Sequence changes in a minibinder against a bacterial DinB family protein

The target is a DinB family protein from bacteria.

Target sequence: MQMSKMMIQPRLDYFHMIHGVTRRIVDQIPADKLDYKPTDAVRTFSETVQHMYGCLDSMMKMTKEGTFCEDTKADIKTKADLNKFVDDMFASAMKTWESVTDAELNRKVDAYGTSFDAWQFPFFAVDEHWHHRGALTIYLRMLGIAPIMIYDYQG

Starting minibinder sequence: MRKFTEEERLKIIEELAKKFNLDLEEFKEYVYAYAEKYGVDINELMENLEELAKSKDSRPNIGSPAYYVFQTLLDFMRIAYFKRRRR

Predicted starting complex, target first:
Amino acid sequence: MQMSKMMIQPRLDYFHMIHGVTRRIVDQIPADKLDYKPTDAVRTFSETVQHMYGCLDSMMKMTKEGTFCEDTKADIKTKADLNKFVDDMFASAMKTWESVTDAELNRKVDAYGTSFDAWQFPFFAVDEHWHHRGALTIYLRMLGIAPIMIYDYQG
Amino acid sequence: MRKFTEEERLKIIEELAKKFNLDLEEFKEYVYAYAEKYGVDINELMENLEELAKSKDSRPNIGSPAYYVFQTLLDFMRIAYFKRRRR
């Protein structure tokens, strides 16, 4: 069975919608708490956000290029760096998606010890996003900050 | 690509609505609205939905394209729901 770009476009539109909420959650992270983590066994605020958006960028590239790509990384020291990274990674991922063709979607990609269809990586990016966004909301509450409500979509 | 008659499409939609406990008339409306909005050929969409409806094990094959097409249909339904609420 062949997958078409327009058949899965709603997944990208949905991601745009949830990204809008997440971007405001990132705004809630205090500038002096980027390295906060509740225990040494988990990622910090900054590392969690970097993974969410670095893997969004890399997974979209895996769809486009048909090869494994490691998470996109940057040297993040300040809140301004983190905000720029989030904005840049989302814009980069959407630009990459604009360029993807139906033929590219249907290639096999070897990754994580197995083989996937290239069209699966946008779905995996959404899964990663939800998984890690949960952690961000708990970190905020542990600092006494009420996170933006999950369904508080803005136009 | 297979061509589906209106009767064949409605049967598949009904089977999926039953399998996943969805409101039949609402789900039917979303299927056609999805195809129209995104310019998806209705026969391509129905091919995927037919495959999902025919699963005899009552468990979706989460590695199959048909499963992911259904997930994107649900994404569309969610988007449409929240856009109505925004006015």

All complexes described here are computer models, and the binding outcomes drawn from them are predictions, not measurements.

1. The change Q71N leaves predicted binding essentially unchanged. Gln71, in helix 4 of the binder, lies against target Arg11 and Phe123, whereas asparagine, shorter by one methylene group, only grazes Arg11. The lost contact appears to contribute little, and the starting design remains the parent sequence.

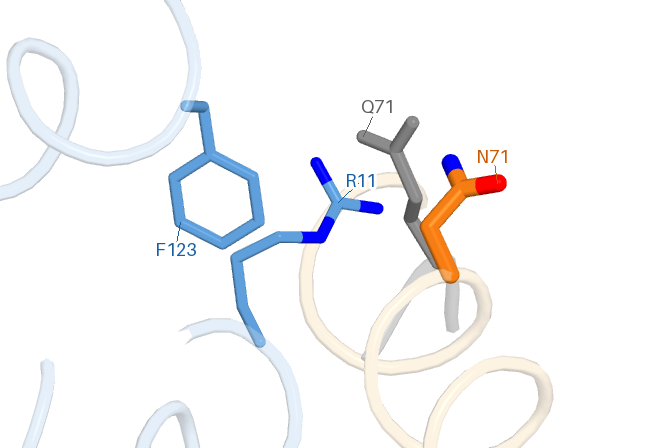
The Q71N change beside target Arg11 and Phe123, with the old side chain in gray, the new one in orange and target residues in blue. Dashes in these pictures mark polar contacts in a single prediction; the text counts only contacts that most of the models share.

2. With Y34F, the modelled interaction gets stronger. Tyr34, in binder helix 2, rests against target Met7 and Pro10 and forms a hydrogen bond to the Met7 backbone. Phenylalanine keeps the ring contacts but gives up that bond, and binder Gln71 loses its contact with target Arg11. One possible reading is that the hydrogen bond does not repay the cost of removing a hydroxyl group from water in these nonpolar surroundings. Y34F is carried forward.

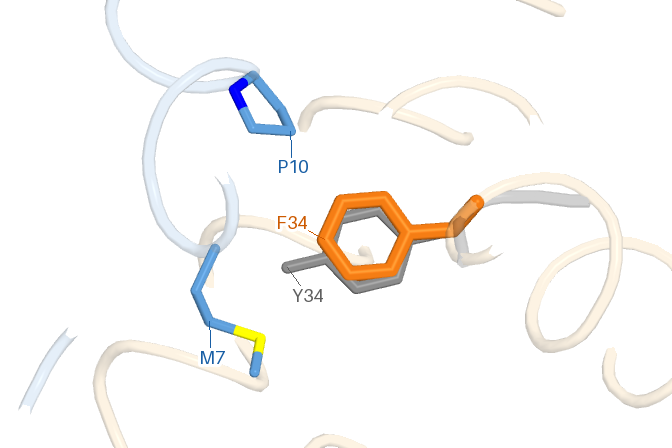
The Y34F change with target Met7 and Pro10.

3. The variant combining Y38L and V69F is a much poorer predicted binder. In the parent sequence, Tyr38 of helix 2 covers target Gln9 and Pro10 and hydrogen-bonds to Asp13, while Val69 of helix 4 sits against target Met3 and Met7. The variant cannot be placed reliably on the target, so its contacts are unknown. Leucine cannot make the bond to Asp13, and phenylalanine may be too large for the space beside the methionines. Either could be responsible, and neither is kept.

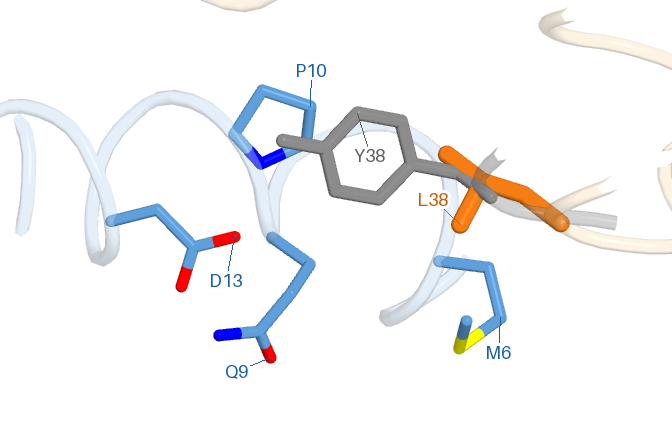
The Y38L change with target Met6, Gln9, Pro10 and Asp13.

4. Pairing Y38L with V40M greatly reduces predicted binding. Binder Val40 occupies a loop and contacts target Met6 and Met7, close to where Tyr38 meets Gln9, Pro10 and Asp13. Again the model finds no dependable binding arrangement. The shared Y38L change makes loss of the tyrosine a plausible cause in both variants, although it is never tested alone and the longer methionine could also crowd the site. The parent sequence stands.

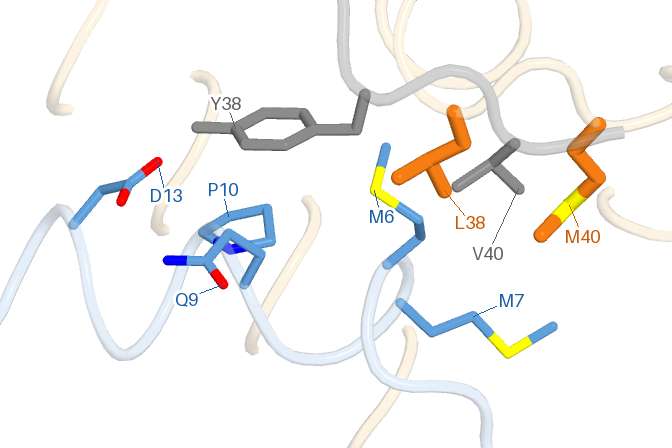
The Y38L and V40M changes with target Met6, Met7, Gln9, Pro10 and Asp13.

5. A variant carrying E44K and E51Y, both in binder helix 3, scores below the parent sequence in predicted binding. Lys44 retains the contact that glutamate makes with target Met7 and adds a hydrogen bond to the backbone of target Gln2. Tyr51 has no lasting contact, where Glu51 brushes target Met1. Elsewhere, binder Tyr38, Gln71 and Phe82 gain packing against target Asp13, Arg11 and Met17, respectively. These mostly added contacts do not explain the decline, and both changes are dropped.

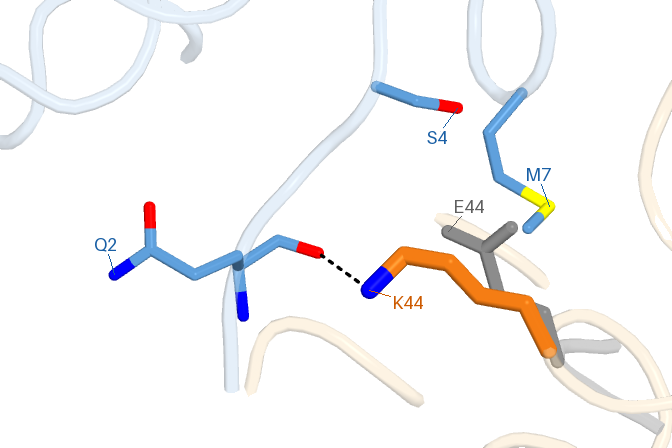
The E44K change with target Gln2, Ser4 and Met7.

6. Together, E44Y and F82Y are predicted to be damaging. Tyr44 stays against target Met7 and hydrogen-bonds to the backbone of Gln2 and Ser4. In binder helix 4, Phe82 contacts target Tyr151 and Tyr153; Tyr82 instead meets Met17 and Tyr153 and bonds to the backbone of Tyr153, Gln154 and Gly155. The new bonds involve the ends of the target chain, which may be too mobile to reward them, but the cause is uncertain. Neither change is retained.

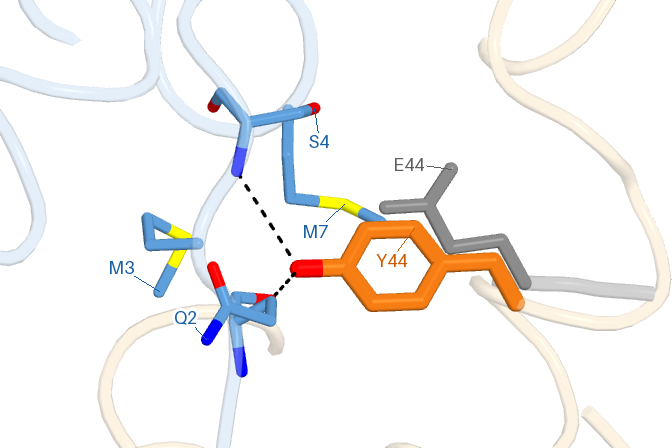
The E44Y change with target Gln2, Met3, Ser4 and Met7.

7. When E44M, N48D and Y68D are introduced, the modelled interaction gets far weaker. In the parent sequence, Glu44 contacts target Met7, Asn48 of helix 3 lightly touches Met1 and Met7, and Tyr68 of helix 4 lies against target Trp119 and Phe123. No trustworthy complex emerges for the variant. A short, charged aspartate is a poor chemical match for those aromatic rings, so Y68D is a likely contributor, though its effect is not isolated. The changes are discarded.

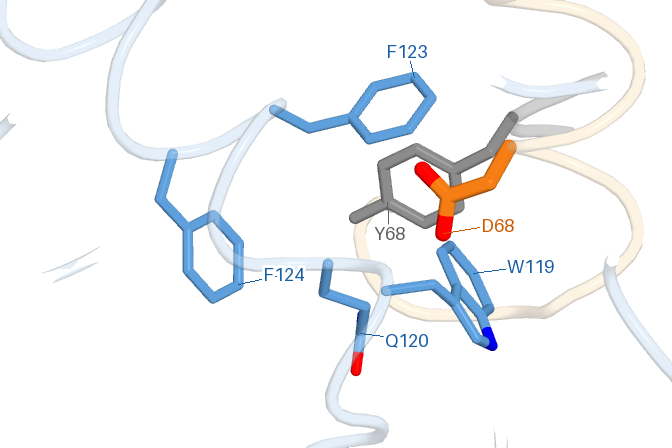
The Y68D change with target Trp119, Gln120, Phe123 and Phe124.

8. Predicted binding is improved by Y68M with T72S, both in binder helix 4. Met68 takes over the tyrosine's contacts with target Trp119 and Phe123, a setting suited to its flexible, nonpolar side chain. Ser72 preserves the threonine's hydrogen bond to the target Met7 backbone and its contact with Ile8, but no longer reaches Pro10 or Phe123. Binder Ile62 gains a backbone hydrogen bond to target Gln120 and a contact with Phe124. Binder Phe82 now meets target Met17, while Gln71 leaves Phe123. The slimmer side chains may let the binder settle differently, and the pair enters the parent sequence.

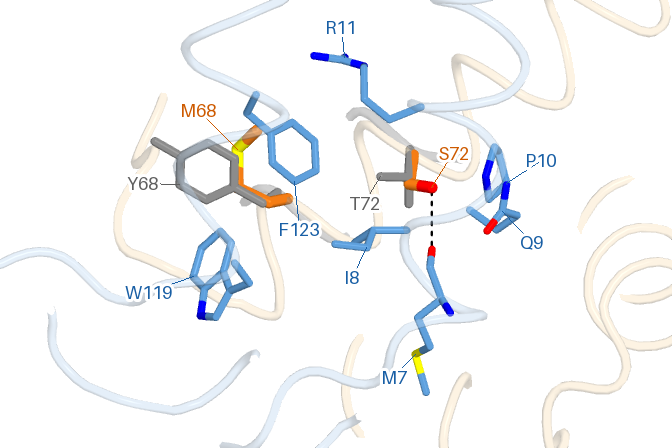
The T72S and Y68M changes with target Met7, Ile8, Gln9, Pro10, Arg11, Trp119 and Phe123.

9. The combination of Y38W and R78T scores far below the parent sequence in the prediction. Trp38 spreads over target Met6, Gln9, Pro10 and Asp13 but lacks the tyrosine's hydrogen bond to Asp13. Thr78, in helix 4, still touches target Tyr14, as arginine does. Binder Gln71 regains target Arg11, while binder Asn48 and Glu51 lose target Met1. The missing bond, or displacement by the larger ring, could account for the result, but R78T cannot be excluded. The variant is set aside.

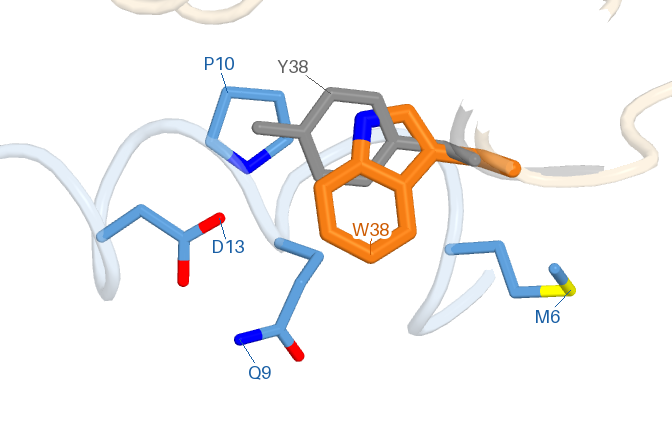
The Y38W change with target Met6, Gln9, Pro10 and Asp13.

10. I62P with P65V gives a better predicted binder. Pro62, in a binder loop, keeps the backbone hydrogen bond to target Gln120 and gives up the isoleucine's contact with Phe124. In helix 4, Pro65 touches target Met1 and Trp119, and Val65 extends that contact to Gln2 and Met3. The branched valine may fill this space more fully, and proline may stiffen the loop, but their contributions cannot be separated. Both are carried forward.

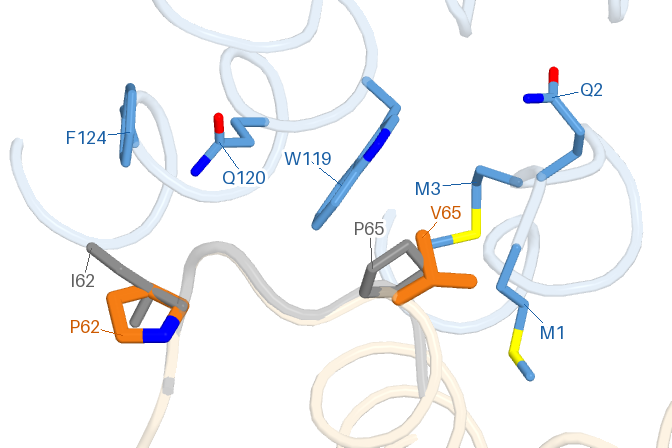
The P65V and I62P changes with target Met1, Gln2, Met3, Trp119, Gln120 and Phe124.

11. F34Y and V65G together sharply reduce predicted binding. Tyr34 restores the hydrogen bond to the target Met7 backbone and keeps the contacts with Met7 and Pro10. Glycine, lacking valine's side chain, only skims target Met1, Met3 and Trp119. Binder Leu45, Glu51 and Phe82 also lose target Met7, Met1 and Met17, respectively. Tyr34 is already the less favored residue in variant 2, and glycine probably adds to the loss by leaving a gap and loosening the helix. The parent sequence keeps Phe34 and Val65.

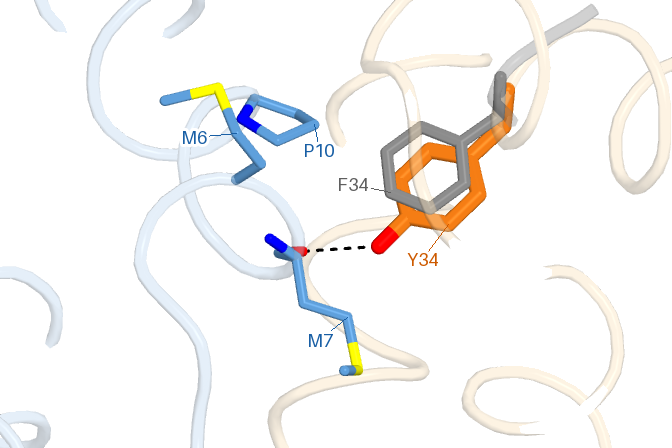
The F34Y change with target Met6, Met7 and Pro10.

12. The changes E6K and R86K are predicted to be tolerated, with about the same binding as the parent sequence. Position 6, in binder helix 1, has no persistent target contact with either charge. Arg86, in the binder's tail, grazes target Tyr153, Gln154 and Gly155, and lysine keeps the positive charge and the faint contact with Tyr153 and Gln154. Both positions appear peripheral, and the parent sequence is left as it is.

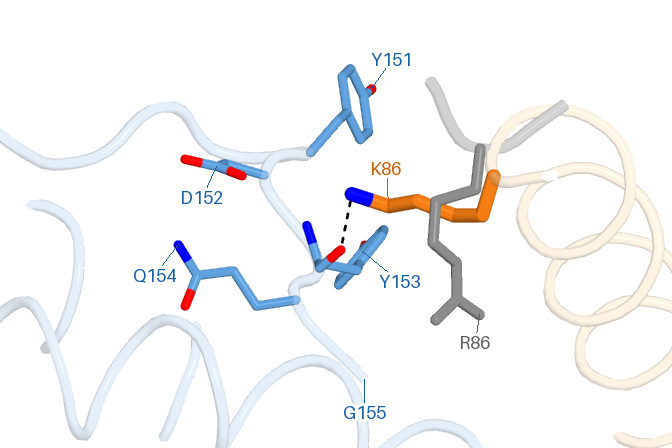
The R86K change with target Tyr151, Asp152, Tyr153, Gln154 and Gly155.

13. With D75Y, F76Y and I79V in binder helix 4, the modelled interaction gets much weaker. Asp75 contacts target Pro10, Arg11 and Tyr14 and forms a salt bridge with Arg11; tyrosine loses both the salt bridge and Pro10. Tyr76 stays against target Pro10, as phenylalanine does. Val79 retains target Tyr14 and Met17 but lacks the isoleucine's contact with Asp13. Binder Ser72 and Phe82 also lose target Ile8 and Met17, respectively. Removing the charge pair is a plausible cause, although three changes are involved. None is kept.

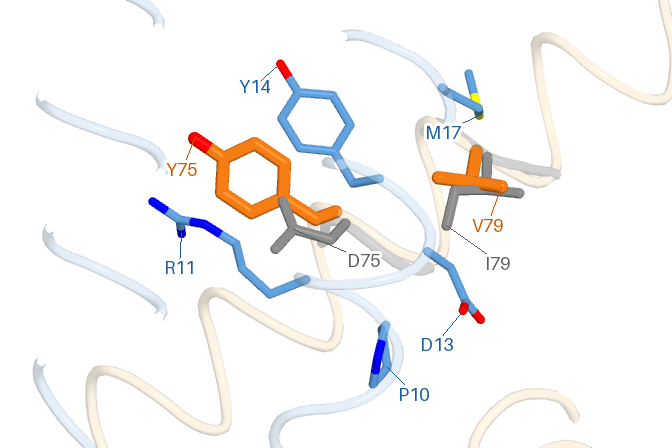
The D75Y and I79V changes with target Pro10, Arg11, Asp13, Tyr14 and Met17.

14. The set T5S, S55Q and Y81R is predicted to be advantageous. Binder positions 5 and 55 lie in loops and position 81 in helix 4, and none holds a stable contact with the target before or after. The only difference at the interface is that binder Phe82 leaves target Tyr151, so the contacts do not account for the gain. An effect on the binder's own fold or surface is possible. All three changes join the parent sequence.

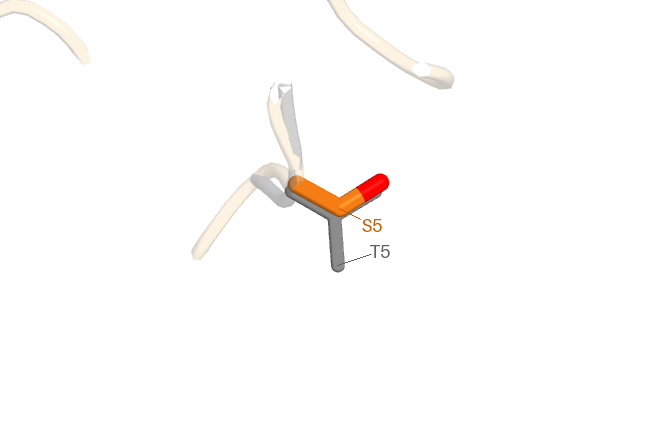
The T5S change, with no target residue close enough to be drawn.

15. The variant with F76L, R78D and I79L is a poorer predicted binder. Leu76 has only a slight hold on target Pro10 compared with phenylalanine, and Asp78 loses the arginine's contact with target Tyr14. Leu79 matches isoleucine in touching target Asp13, Tyr14 and Met17. Binder Tyr38 gains packing against target Asp13, but binder Ser72 and Asp75 lose target Ile8 and Pro10, respectively. Thinner coverage of Pro10 and Tyr14 may underlie the decline, and the changes are not adopted.

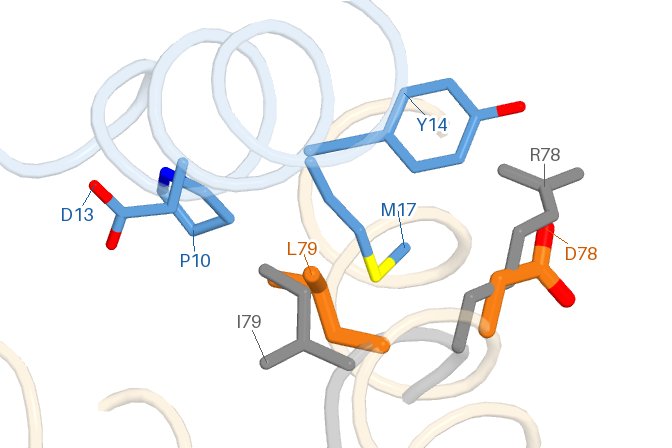
The I79L and R78D changes with target Pro10, Asp13, Tyr14 and Met17.

16. Predicted binding is reduced by Y38F with R87Y. Phe38 keeps target Gln9 and Pro10 and adds Met6, but cannot hydrogen-bond to Asp13. The binder's terminal position 87 stays clear of the target with either residue. Binder Met68 gains target Met3 and Arg11, and binder Gln71 gains Arg11. However, binder Pro62 loses its backbone bond to target Gln120, and binder Ser72 and Asp75 lose Ile8 and Pro10, respectively. The missing hydroxyl is the likelier cause, consistent with the leucine and tryptophan variants at position 38. The parent sequence is retained.

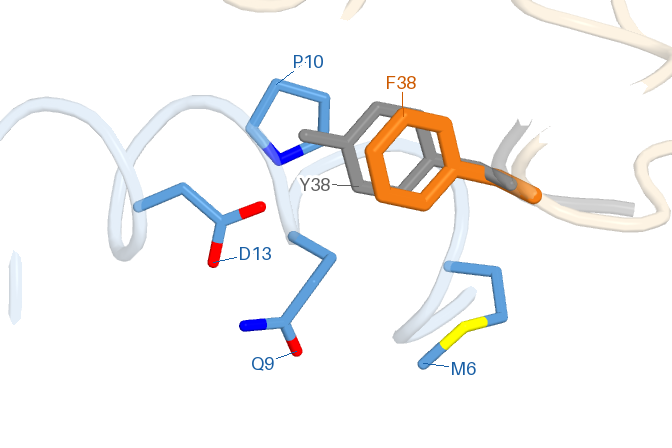
The Y38F change with target Met6, Gln9, Pro10 and Asp13.

The best design overall is variant 14, which carries T5S, Y34F, S55Q, I62P, P65V, Y68M, T72S and Y81R. It is a far better predicted binder than the starting design, and its interface is modelled with confidence.

Final minibinder sequence: MRKFSEEERLKIIEELAKKFNLDLEEFKEYVYAFAEKYGVDINELMENLEELAKQKDSRPNPGSVAYMVFQSLLDFMRIARFKRRRR

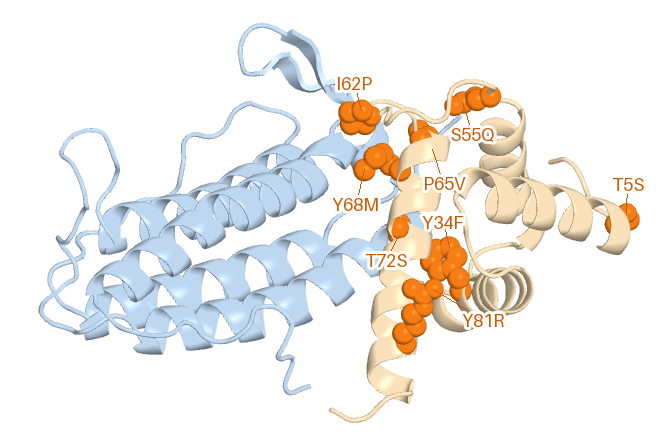
The whole final complex, with the target in pale blue, the binder in pale orange and the side chains that differ from the start as orange spheres.

The predictions favor a binder that covers target Met7 and Pro10 with nonpolar side chains, supplied here by Phe34, Val40, Leu45, Val69 and Phe76. At binder position 34, phenylalanine is preferred to tyrosine, the only improvement traced to a single change. Target Trp119 and Phe123 are well served by binder Met68, with Val65 linking Trp119 to the target's N-terminal residues. Target Tyr14 lies against binder Arg78 and Ile79, and Met17 against Ile79 and Phe82.

The favored polar contacts are binder Tyr38 to target Asp13, Asp75 to target Arg11, a small hydroxyl-bearing residue at position 72 to the target Met7 backbone, and the backbone of position 62 to target Gln120. Judging from combined changes, the predictions argue against replacing Tyr38 or Asp75, placing glycine at position 65 or aspartate at 68, and shortening the side chains at 76 and 78 together. Variants that add hydrogen bonds to the target's chain ends show no predicted benefit, while the changes tried at binder positions 6, 71 and 86 make little difference.